The target is a transcription regulator AsnC/Lrp ligand binding domain-containing protein from Nitrososphaerota.

Target sequence: MAEAFVLINCEIGSEEYVIEKLNLIAEVIEVHGTFGAYDILAKVEADNVETIRETITWKIRKIEKIRSTLTLMGIEGQT

Starting antibody Fv, numbered sequentially along each chain: VH: QITLKESGPTLVKPTQTLTLTCTFSGFSLSKSVNMVSWIRQPPGKALEWLASILSSNKKKYNPSLKSRLTVTKDTSKNQVVLTMTNMDPVDTATYYCARGLNSKIDYWGQGTLVTVSS VL: DIQMTQSPSSLSTSVGDRVTITCRASQDIFKYLAWYQQKPGKAPKLLIYDASKLHSGVASRFSGSGSGTDFTFTISSLQPEDVATYFCQQYWLFPLTFGQGTKLEIK

In silico complex, binder last:
């Protein structure tokens, strides 16, 4: 099990749309609207790091109206 | 090694609630990215996805049936339970449970035919 | 919702022939497409995932190609045991959706 936290900035007024699309992705287990430097926080879980990278590249970043993302990879056992 | 088996009634009356149990082995829904999905197939028709439940407790439902569906899990028994309310003859179908790694479905149960009639 | 449209709906051909089935998605699903085989009275069996990857234990005569919205499933040389219904399924986003299936028969 691997996990990552993806910080997402959206086009103005598109946060609800992006959150809706994120919730349709199986590997995205939590989605939170945020206030500050980023608009959305998504928690991603997968069997391994490669699947997390594929999810971010091929699923999350393919959602329209996303301006930028920053990925924070989880370190196993540091919680 | 991965197996799934559907169990429950084979005949229900209109308006009744259907409860189906998927008993599985070879994987766990406690701490992995495993997913169990319920899919149905009316006789001679296309497969229709009903619901999924993941180890994370994320649950997803077919939007057209969402008000009628509930999916739960018992990780200690390796079971997933589907409840579908207000059954109608159009709901007559073979009901499958299936395992997926994330959203990719790779192993299916044998299916159970549920007939809805008076 | 992402609709999956298969073509043809049925196909009758001879042992040894090349079989081609197509699947079209109503929107970009990138590589997130699977192909299944379902024999009468039996559970579906995964053949191809990620559009082109062969699932473990599946014969090499089966192959898949495509990305985006247009996908192709091929049997290079039809065998008698390949008589079945074949269907595609997208797993880019929930709700998971299936093609209506292609019934394959031998002349």
């Amino acid at each position: 099990m691997a996990e990552a936290f993806v910080l997402i900035n959206c086009e103005i007024g598109s946060e609800e749309y992006v959150i809706e699309k994120l919730n349709l992705i199986a590997e995205v287990i939590e989605v939170h609207g945020t206030f500050g430097a980023y608009d959305i926080l998504a928690k991603v879980e997968a069997d391994n790091v490669e699947t997390i990278r594929e999810t971010i590249t091929w699923k999350i970043r393919k959602i329209e109206k996303i301006r930028s993302t920053l990925t924070l990879m989880g370190i196993e056992g540091q919680t | 090694q991965i197996t799934l088996k559907e169990s429950g009634p084979t005949l229900v009356k209109p308006t009744q609630t259907l409860t189906l149990t998927c008993t599985f082995s070879g994987f766990s829904l406690s701490k992995s990215v495993n997913m169990v999905s319920w899919i149905r197939q009316p006789p001679g028709k296309a497969l229709e996805w009903l619901a999924s439940i993941l180890s994370s407790n994320k649950k997803k439902y077919n939007p057209s049936l969402k008000s009628r569906l509930t999916v739960t899990k018992d990780t200690s028994k390796n079971q997933v339970v589907l409840t579908m309310t207000n059954m109608d003859p159009v709901d007559t179908a073979t009901y499958y449970c299936a395992r997926g790694l994330n959203s990719k479905i790779d192993y299916w149960g044998q299916g159970t035919l549920v007939t809805v009639s008076s | 919702d992402i609709q999956m449209t298969q073509s043809p709906s049925s196909l009758s051909t001879s042992v040894g022939d090349r079989v081609t089935i197509t699947c079209r998605a109503s929107q970009d699903i990138f590589k997130y497409l699977a192909w299944y085989q379902q024999k009468p009275g039996k559970a579906p069996k995964l053949l191809i995932y990620d559009a082109s990857k062969l699932h473990s234990g599946v014969a090499s005569r089966f192959s898949g190609s495509g990305s985006g919205t247009d996908f192709t499933f091929t049997i290079s040389s039809l065998q008698p045991e390949d008589v079945a219904t074949y269907f595609c399924q997208q797993y880019w986003l929930f709700p998971l959706t299936f093609g209506q299936g292609t019934k394959l028969e031998i002349k």

All structures and binding outcomes described here are computed predictions, not measurements.

What happens on swapping heavy-chain leucine 101, which rests against the target's Asp47, to tyrosine?

The variant is predicted to bind far worse, so the starting design remains the parent sequence. Tyr101 keeps the contact with Asp47 and adds a hydrogen bond to it, which does not explain the loss. Possibly the larger ring fits poorly within CDR-H3.

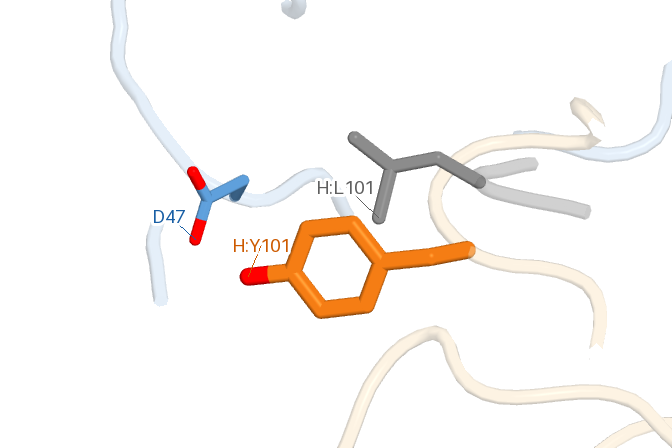
Heavy-chain leucine 101 to tyrosine beside target Asp47, with the old side chain gray, the new one orange and the target blue. Here and below, any dashes link polar atoms that lie close in one sampled model; the description keeps to bonds found in a majority of the models.

How about heavy-chain lysine 31 to valine with light-chain tyrosine 32 to lysine? The old lysine only grazes target Met1, while the tyrosine lies against target Trp58 and Lys59.

By the model, this pair is less likely to bind, and it is dropped. Val31 makes no lasting contact, and Lys32 trades the ring's packing for a salt bridge with target Glu54. Contacts also change elsewhere, with heavy-chain Val33 leaving target Glu45 and Asp47. The lost packing may outweigh the new charge pair, though neither swap is tested alone.

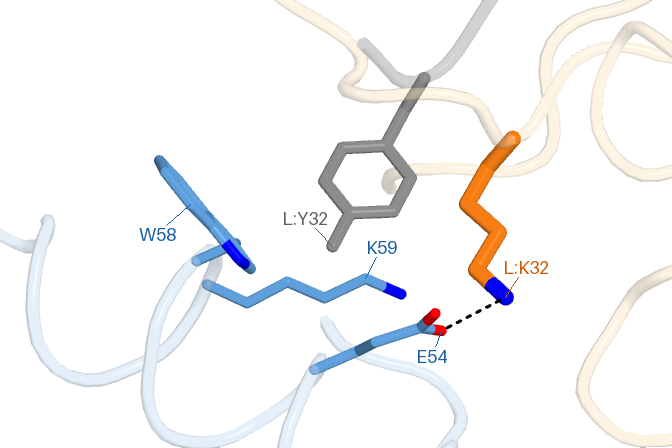
Light-chain tyrosine 32 to lysine, with target Glu54, Trp58 and Lys59.

Heavy-chain Leu54 only just reaches target Ala26. What does leucine 54 to phenylalanine do?

Predicted binding is much worse, and the parent sequence stands. The model cannot place this variant reliably, so no contacts are available to explain the result. A rigid ring may be too bulky here.

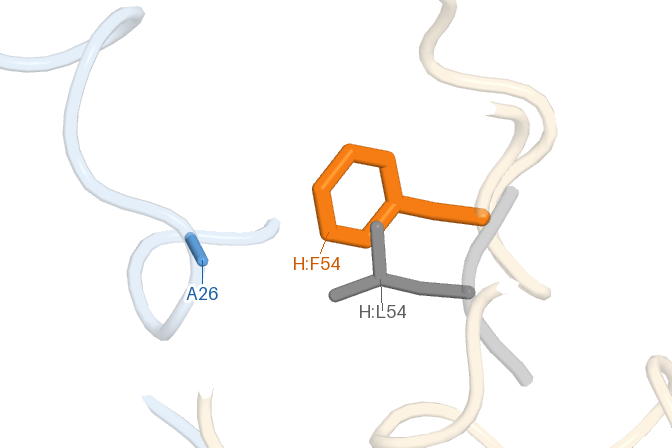
Heavy-chain leucine 54 to phenylalanine, near target Ala26.

What comes of heavy-chain lysine 58 to alanine plus light-chain phenylalanine 30 to leucine? The lysine hydrogen-bonds to the target backbone at Asn23, Ile25 and Val28, and the phenylalanine leans on target Lys62.

This variant is predicted to bind better and becomes the parent sequence. Ala58 merely brushes target Ile29, while Leu30 settles against target Trp58. In the light chain, Tyr32 leaves Trp58 and hydrogen-bonds to target Glu54, the Trp92 backbone bonds to target Lys59, and Asp50 no longer sits close to the like-charged Glu54. That rearrangement may more than repay the lysine's lost bonds, but the credit cannot be divided between the swaps.

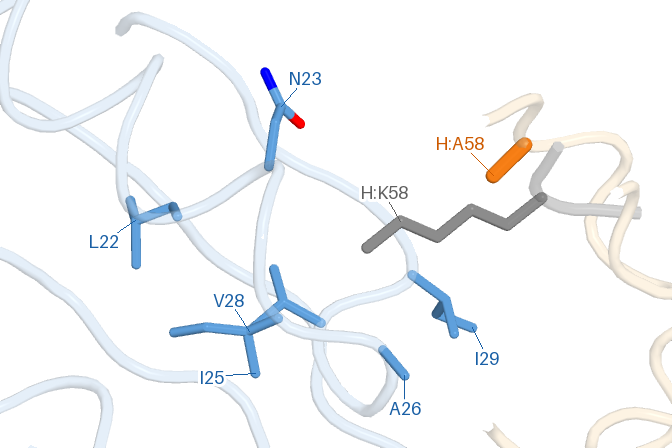
Heavy-chain lysine 58 to alanine, with target Leu22, Asn23, Ile25, Ala26, Val28 and Ile29.

What if the heavy chain takes both serine 32 to lysine and asparagine 102 to lysine? The serine hydrogen-bonds to target Glu45, and the asparagine skims a target patch that includes Glu27, Glu45 and Asp47.

The model finds binding much less likely, so neither swap is kept. Lys102 forms a salt bridge with Asp47, but Lys32 holds no stable contact. The antibody shifts on the target, and light-chain Lys31 loses its salt bridge with target Glu54. Matching an acidic patch with positive charge seems insufficient when existing bonds are displaced.

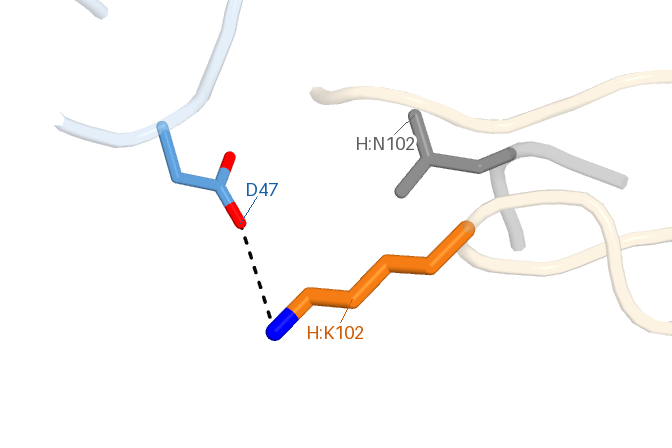
Heavy-chain asparagine 102 to lysine at target Asp47, with the old binder overlaid on the new pose.

How does heavy-chain serine 103 to valine fare alongside light-chain leucine 30 to tyrosine? The serine has only a faint contact with target Ala26, and the leucine sits against target Trp58.

Together they are predicted to bind worse, leaving the parent sequence unchanged. Val103 presses against Ala26, and Tyr30 adds a hydrogen bond to Trp58. CDR-H2 gains contacts too, but heavy-chain Val33 leaves target Ala46 and light-chain Tyr32 loses its bond to target Glu54. Those losses may matter more than the additions.

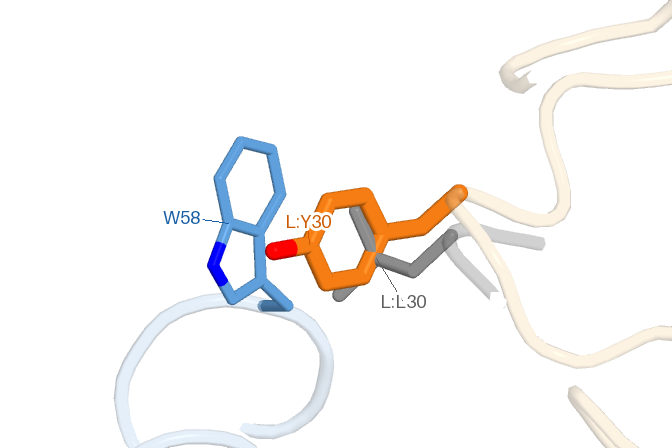
Light-chain leucine 30 to tyrosine, beside target Trp58.

Heavy-chain Val33 touches target Met1 and Ala46. What follows from valine 33 to leucine?

Binding becomes more likely, by the model, and the swap joins the parent sequence. Leu33 keeps both contacts and extends to target Glu45 and Asp47, while heavy-chain Ser56 gains a hydrogen bond to the backbone of target Ile29. The longer side chain probably fills this space better, since even acidic residues offer carbon atoms to pack against.

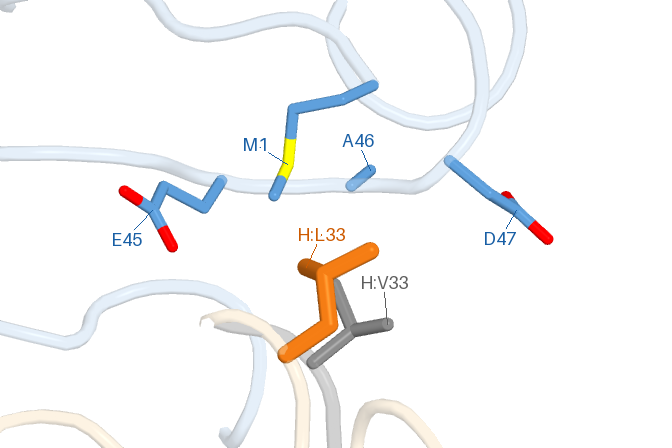
Heavy-chain valine 33 to leucine, with target Met1, Glu45, Ala46 and Asp47.

What about heavy-chain serine 103 to tyrosine with light-chain tryptophan 92 to phenylalanine? The serine grazes target Ala26. The tryptophan lies against target Trp58 and Lys59, bonding to the latter through its own backbone.

The prediction is for better binding, and both swaps are carried forward. Tyr103 covers target Ala26 and Glu27 and hydrogen-bonds to the backbone of target Glu45. Phe92 gives up Trp58 but keeps both interactions with Lys59, and heavy-chain Ser56 loses its bond to target Ile29. The tyrosine's combination of ring and hydroxyl is a plausible source of the gain, although this variant does not separate the swaps.

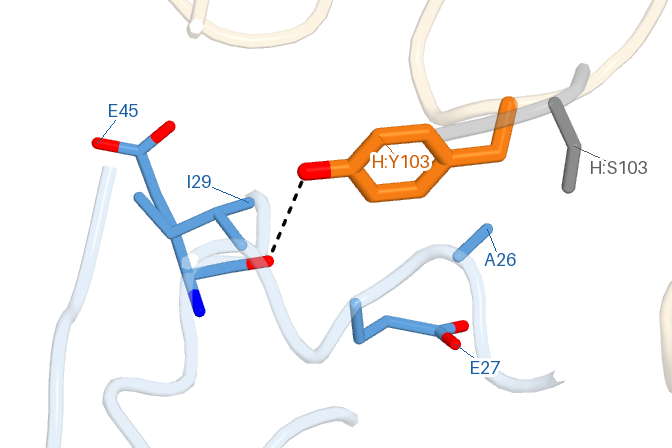
Heavy-chain serine 103 to tyrosine, with target Ala26, Glu27, Ile29 and Glu45.

What if the light chain takes tyrosine 32 to arginine and phenylalanine 92 to arginine? Both rings rest on target Lys59, and the tyrosine also touches and hydrogen-bonds to target Glu54.

This variant is far less likely to bind, by the model, and is set aside. No dependable arrangement of the complex emerges. One possible reason is that two packing surfaces give way to positive charges beside the positive Lys59.

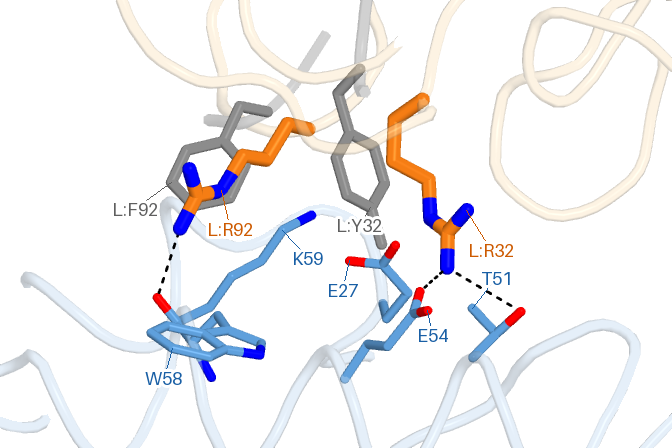
Light-chain tyrosine 32 to arginine and phenylalanine 92 to arginine, with target Glu27, Thr51, Glu54, Trp58 and Lys59.

Heavy-chain Tyr103 spans target Ala26 and Glu27 and bonds to the target's Glu45 backbone. What is the effect of tyrosine 103 to threonine?

Predicted binding worsens, so tyrosine stays. Thr103 still touches Ala26 and Glu27, but the backbone bond is gone, and heavy-chain Asn102 comes away from target Asp47. As a lone swap, this supports a role for the tyrosine itself, probably because it carries its hydroxyl much farther out.

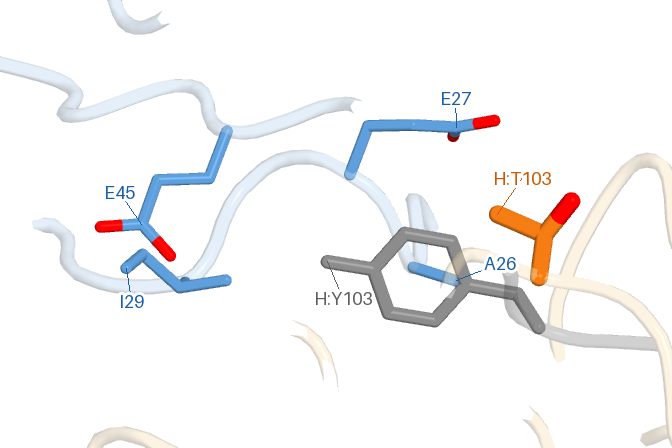
Heavy-chain tyrosine 103 to threonine, with target Ala26, Glu27, Ile29 and Glu45.

How do heavy-chain tyrosine 103 to isoleucine and light-chain tyrosine 32 to arginine do together? The first tyrosine contacts target Ala26, Glu27 and Glu45, and the second contacts target Glu54 and Lys59.

They are predicted to bind far worse and are not retained. Ile103 holds only Ala26. Arg32 makes salt bridges with Glu27 and Glu54 but brings its charge close to Lys59, and light-chain Leu30 loses touch with Glu54. Repulsion and the loss of both tyrosines' interactions could each contribute.

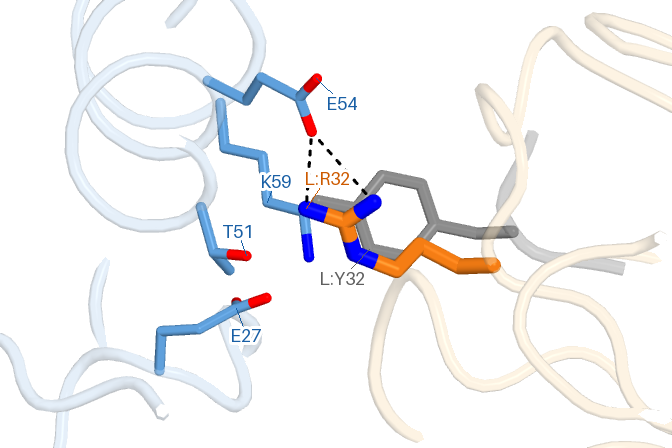
Light-chain tyrosine 32 to arginine, with target Glu27, Thr51, Glu54 and Lys59.

What results from heavy-chain leucine 33 to alanine with heavy-chain tyrosine 103 to tryptophan? The leucine covers target Met1 and Glu45 through Asp47, while the tyrosine links target Ala26 and Glu27 to the Glu45 backbone.

By the model, binding is much less likely, and the parent sequence holds. Ala33 has no consistent contact, and Trp103 keeps the packing without the hydrogen bond. Light-chain Tyr32 and Leu93 also lose packing. Alanine is probably too short and tryptophan unable to stand in for a hydroxyl, though their shares of the loss are unknown.

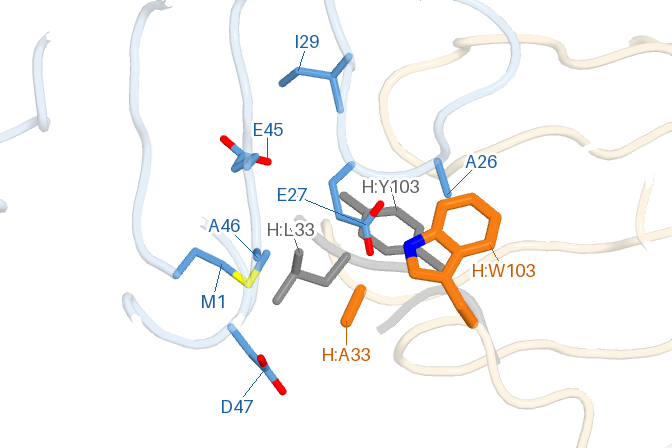
Heavy-chain leucine 33 to alanine and tyrosine 103 to tryptophan, with target Met1, Ala26, Glu27, Ile29 and Glu45 through Asp47.

And heavy-chain tyrosine 103 to histidine with light-chain leucine 30 to phenylalanine? The tyrosine meets target Ala26, Glu27 and Glu45, and the leucine meets target Glu54 and Trp58.

This variant is predicted to bind worse and is discarded. Both new rings preserve the old packing, but His103 lacks the bond to the Glu45 backbone, and light-chain Tyr32 loses its hold on Glu54. The missing hydrogen bonds may account for the decline.

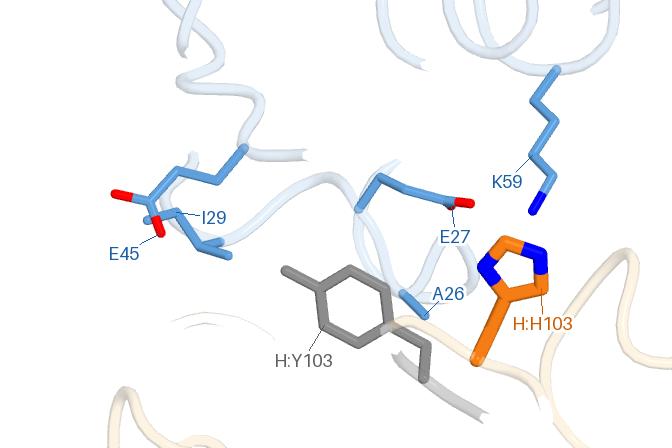
Heavy-chain tyrosine 103 to histidine, with target Ala26, Glu27, Ile29, Glu45 and Lys59.

What happens with heavy-chain leucine 54 to methionine and serine 56 to valine, where the old residues lightly brush target Ala26 and Ile29, respectively?

The model makes binding less likely, so both old residues stay. Met54 now packs against Ala26 and Val56 against Ile29. These look like reasonable nonpolar pairings, and the contacts leave the outcome unexplained.

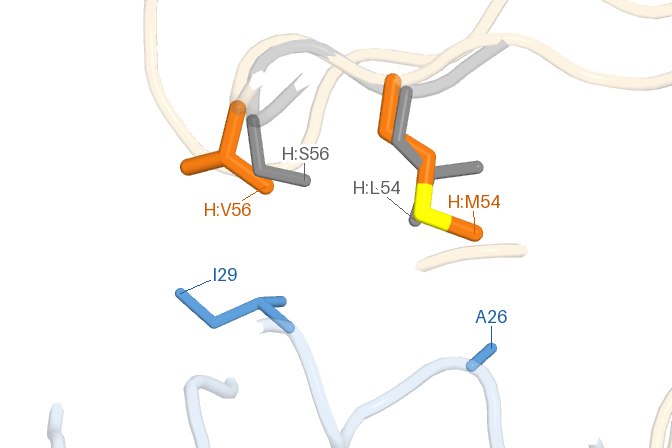
Heavy-chain leucine 54 to methionine and serine 56 to valine, with target Ala26 and Ile29.

Heavy-chain Asn102 sits against target Asp47. How does asparagine 102 to histidine turn out?

Much worse binding is predicted, and the swap is dropped. His102 keeps the contact and adds a hydrogen bond to Asp47. However, heavy-chain Tyr103 loses its bond to the target's Glu45 backbone, and light-chain Leu30 leaves target Glu54. The ring may nudge CDR-H3 out of a more favorable position.

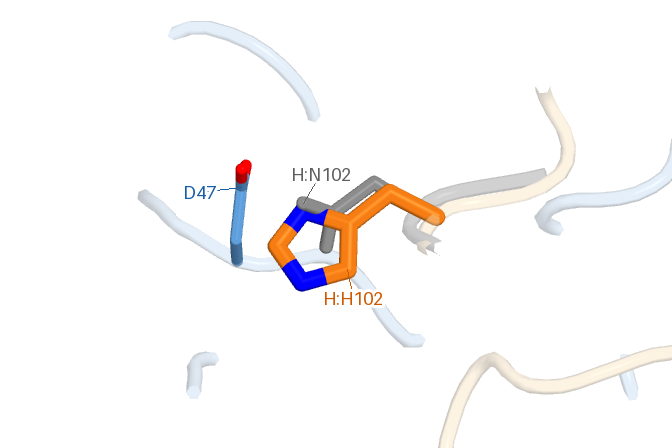
Heavy-chain asparagine 102 to histidine, beside target Asp47.

What about heavy-chain glycine 100 to serine with light-chain phenylalanine 94 to leucine? The glycine has no regular contact with the target. The phenylalanine lies on target Leu24 and Ala26 and bonds backbone to backbone with Leu24.

The pair is far less likely to bind, by the model, and is not kept. Ser100 likewise makes no lasting contact, and Leu94 preserves the old ones. Yet heavy-chain Leu33, Asn102 and Tyr103 lose packing against target Glu45, Asp47 and Glu27, respectively. Replacing glycine may reshape CDR-H3, though the leucine could also be responsible.

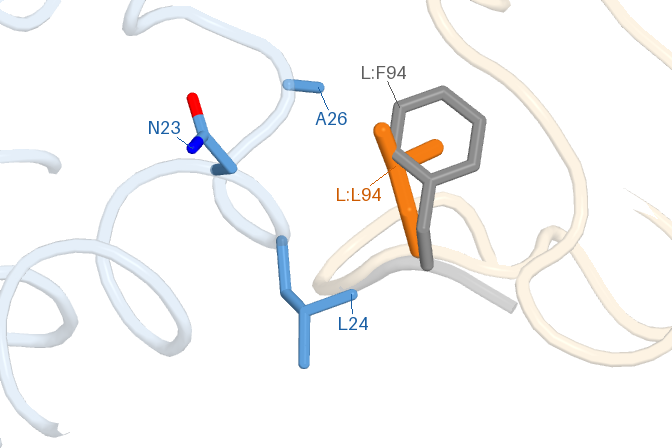
Light-chain phenylalanine 94 to leucine, with target Asn23, Leu24 and Ala26.

Which design comes out best overall?

It carries heavy-chain valine 33 to leucine, lysine 58 to alanine and serine 103 to tyrosine, with light-chain phenylalanine 30 to leucine and tryptophan 92 to phenylalanine. It is predicted to bind far better than the starting design, and its interface is modelled with confidence.

Its sequence is: VH: QITLKESGPTLVKPTQTLTLTCTFSGFSLSKSLNMVSWIRQPPGKALEWLASILSSNAKKYNPSLKSRLTVTKDTSKNQVVLTMTNMDPVDTATYYCARGLNYKIDYWGQGTLVTVSS VL: DIQMTQSPSSLSTSVGDRVTITCRASQDILKYLAWYQQKPGKAPKLLIYDASKLHSGVASRFSGSGSGTDFTFTISSLQPEDVATYFCQQYFLFPLTFGQGTKLEIK

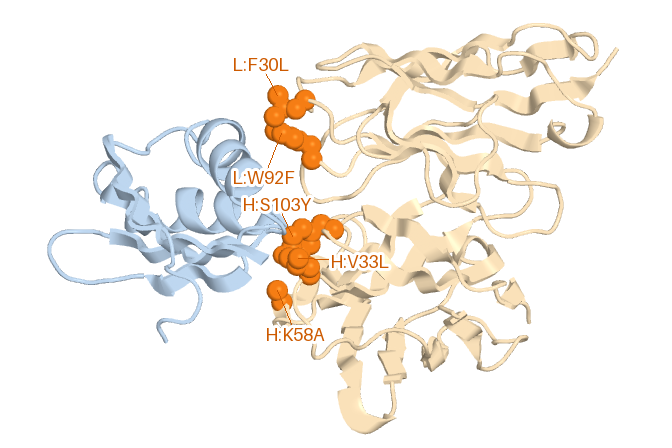
The whole final complex, with the target pale blue, the binder pale orange and side chains that differ from the start as orange spheres.

What does this target want from a binder?

Around target Glu45, Ala46 and Asp47, the predictions favor close packing and neutral hydrogen bonds. The heavy chain supplies a leucine-sized nonpolar side chain at 33, small polar residues in Ser32 and Asn102, and Tyr103, which covers target Ala26 and Glu27 while reaching the Glu45 backbone. No other residue tried at 103 makes that bond.

Along the target helix bearing Glu54, Trp58 and Lys59, the favored light chain has a nonpolar Leu30, a salt bridge from Lys31, and aromatic rings in Tyr32 and Phe92. Its hydrophobic Leu93 and Phe94 cover target Leu24 through Ala26.

The predictions disfavor rings at heavy-chain 54, 101 and 102. With less certainty, because the swaps come in pairs, they also argue against positive charges at light-chain 32 and 92, shrinking heavy-chain Leu33 and replacing heavy-chain Gly100. An added hydrogen bond or salt bridge often accompanies worse predicted binding here, so each new contact needs weighing against what the rest of the interface gives up.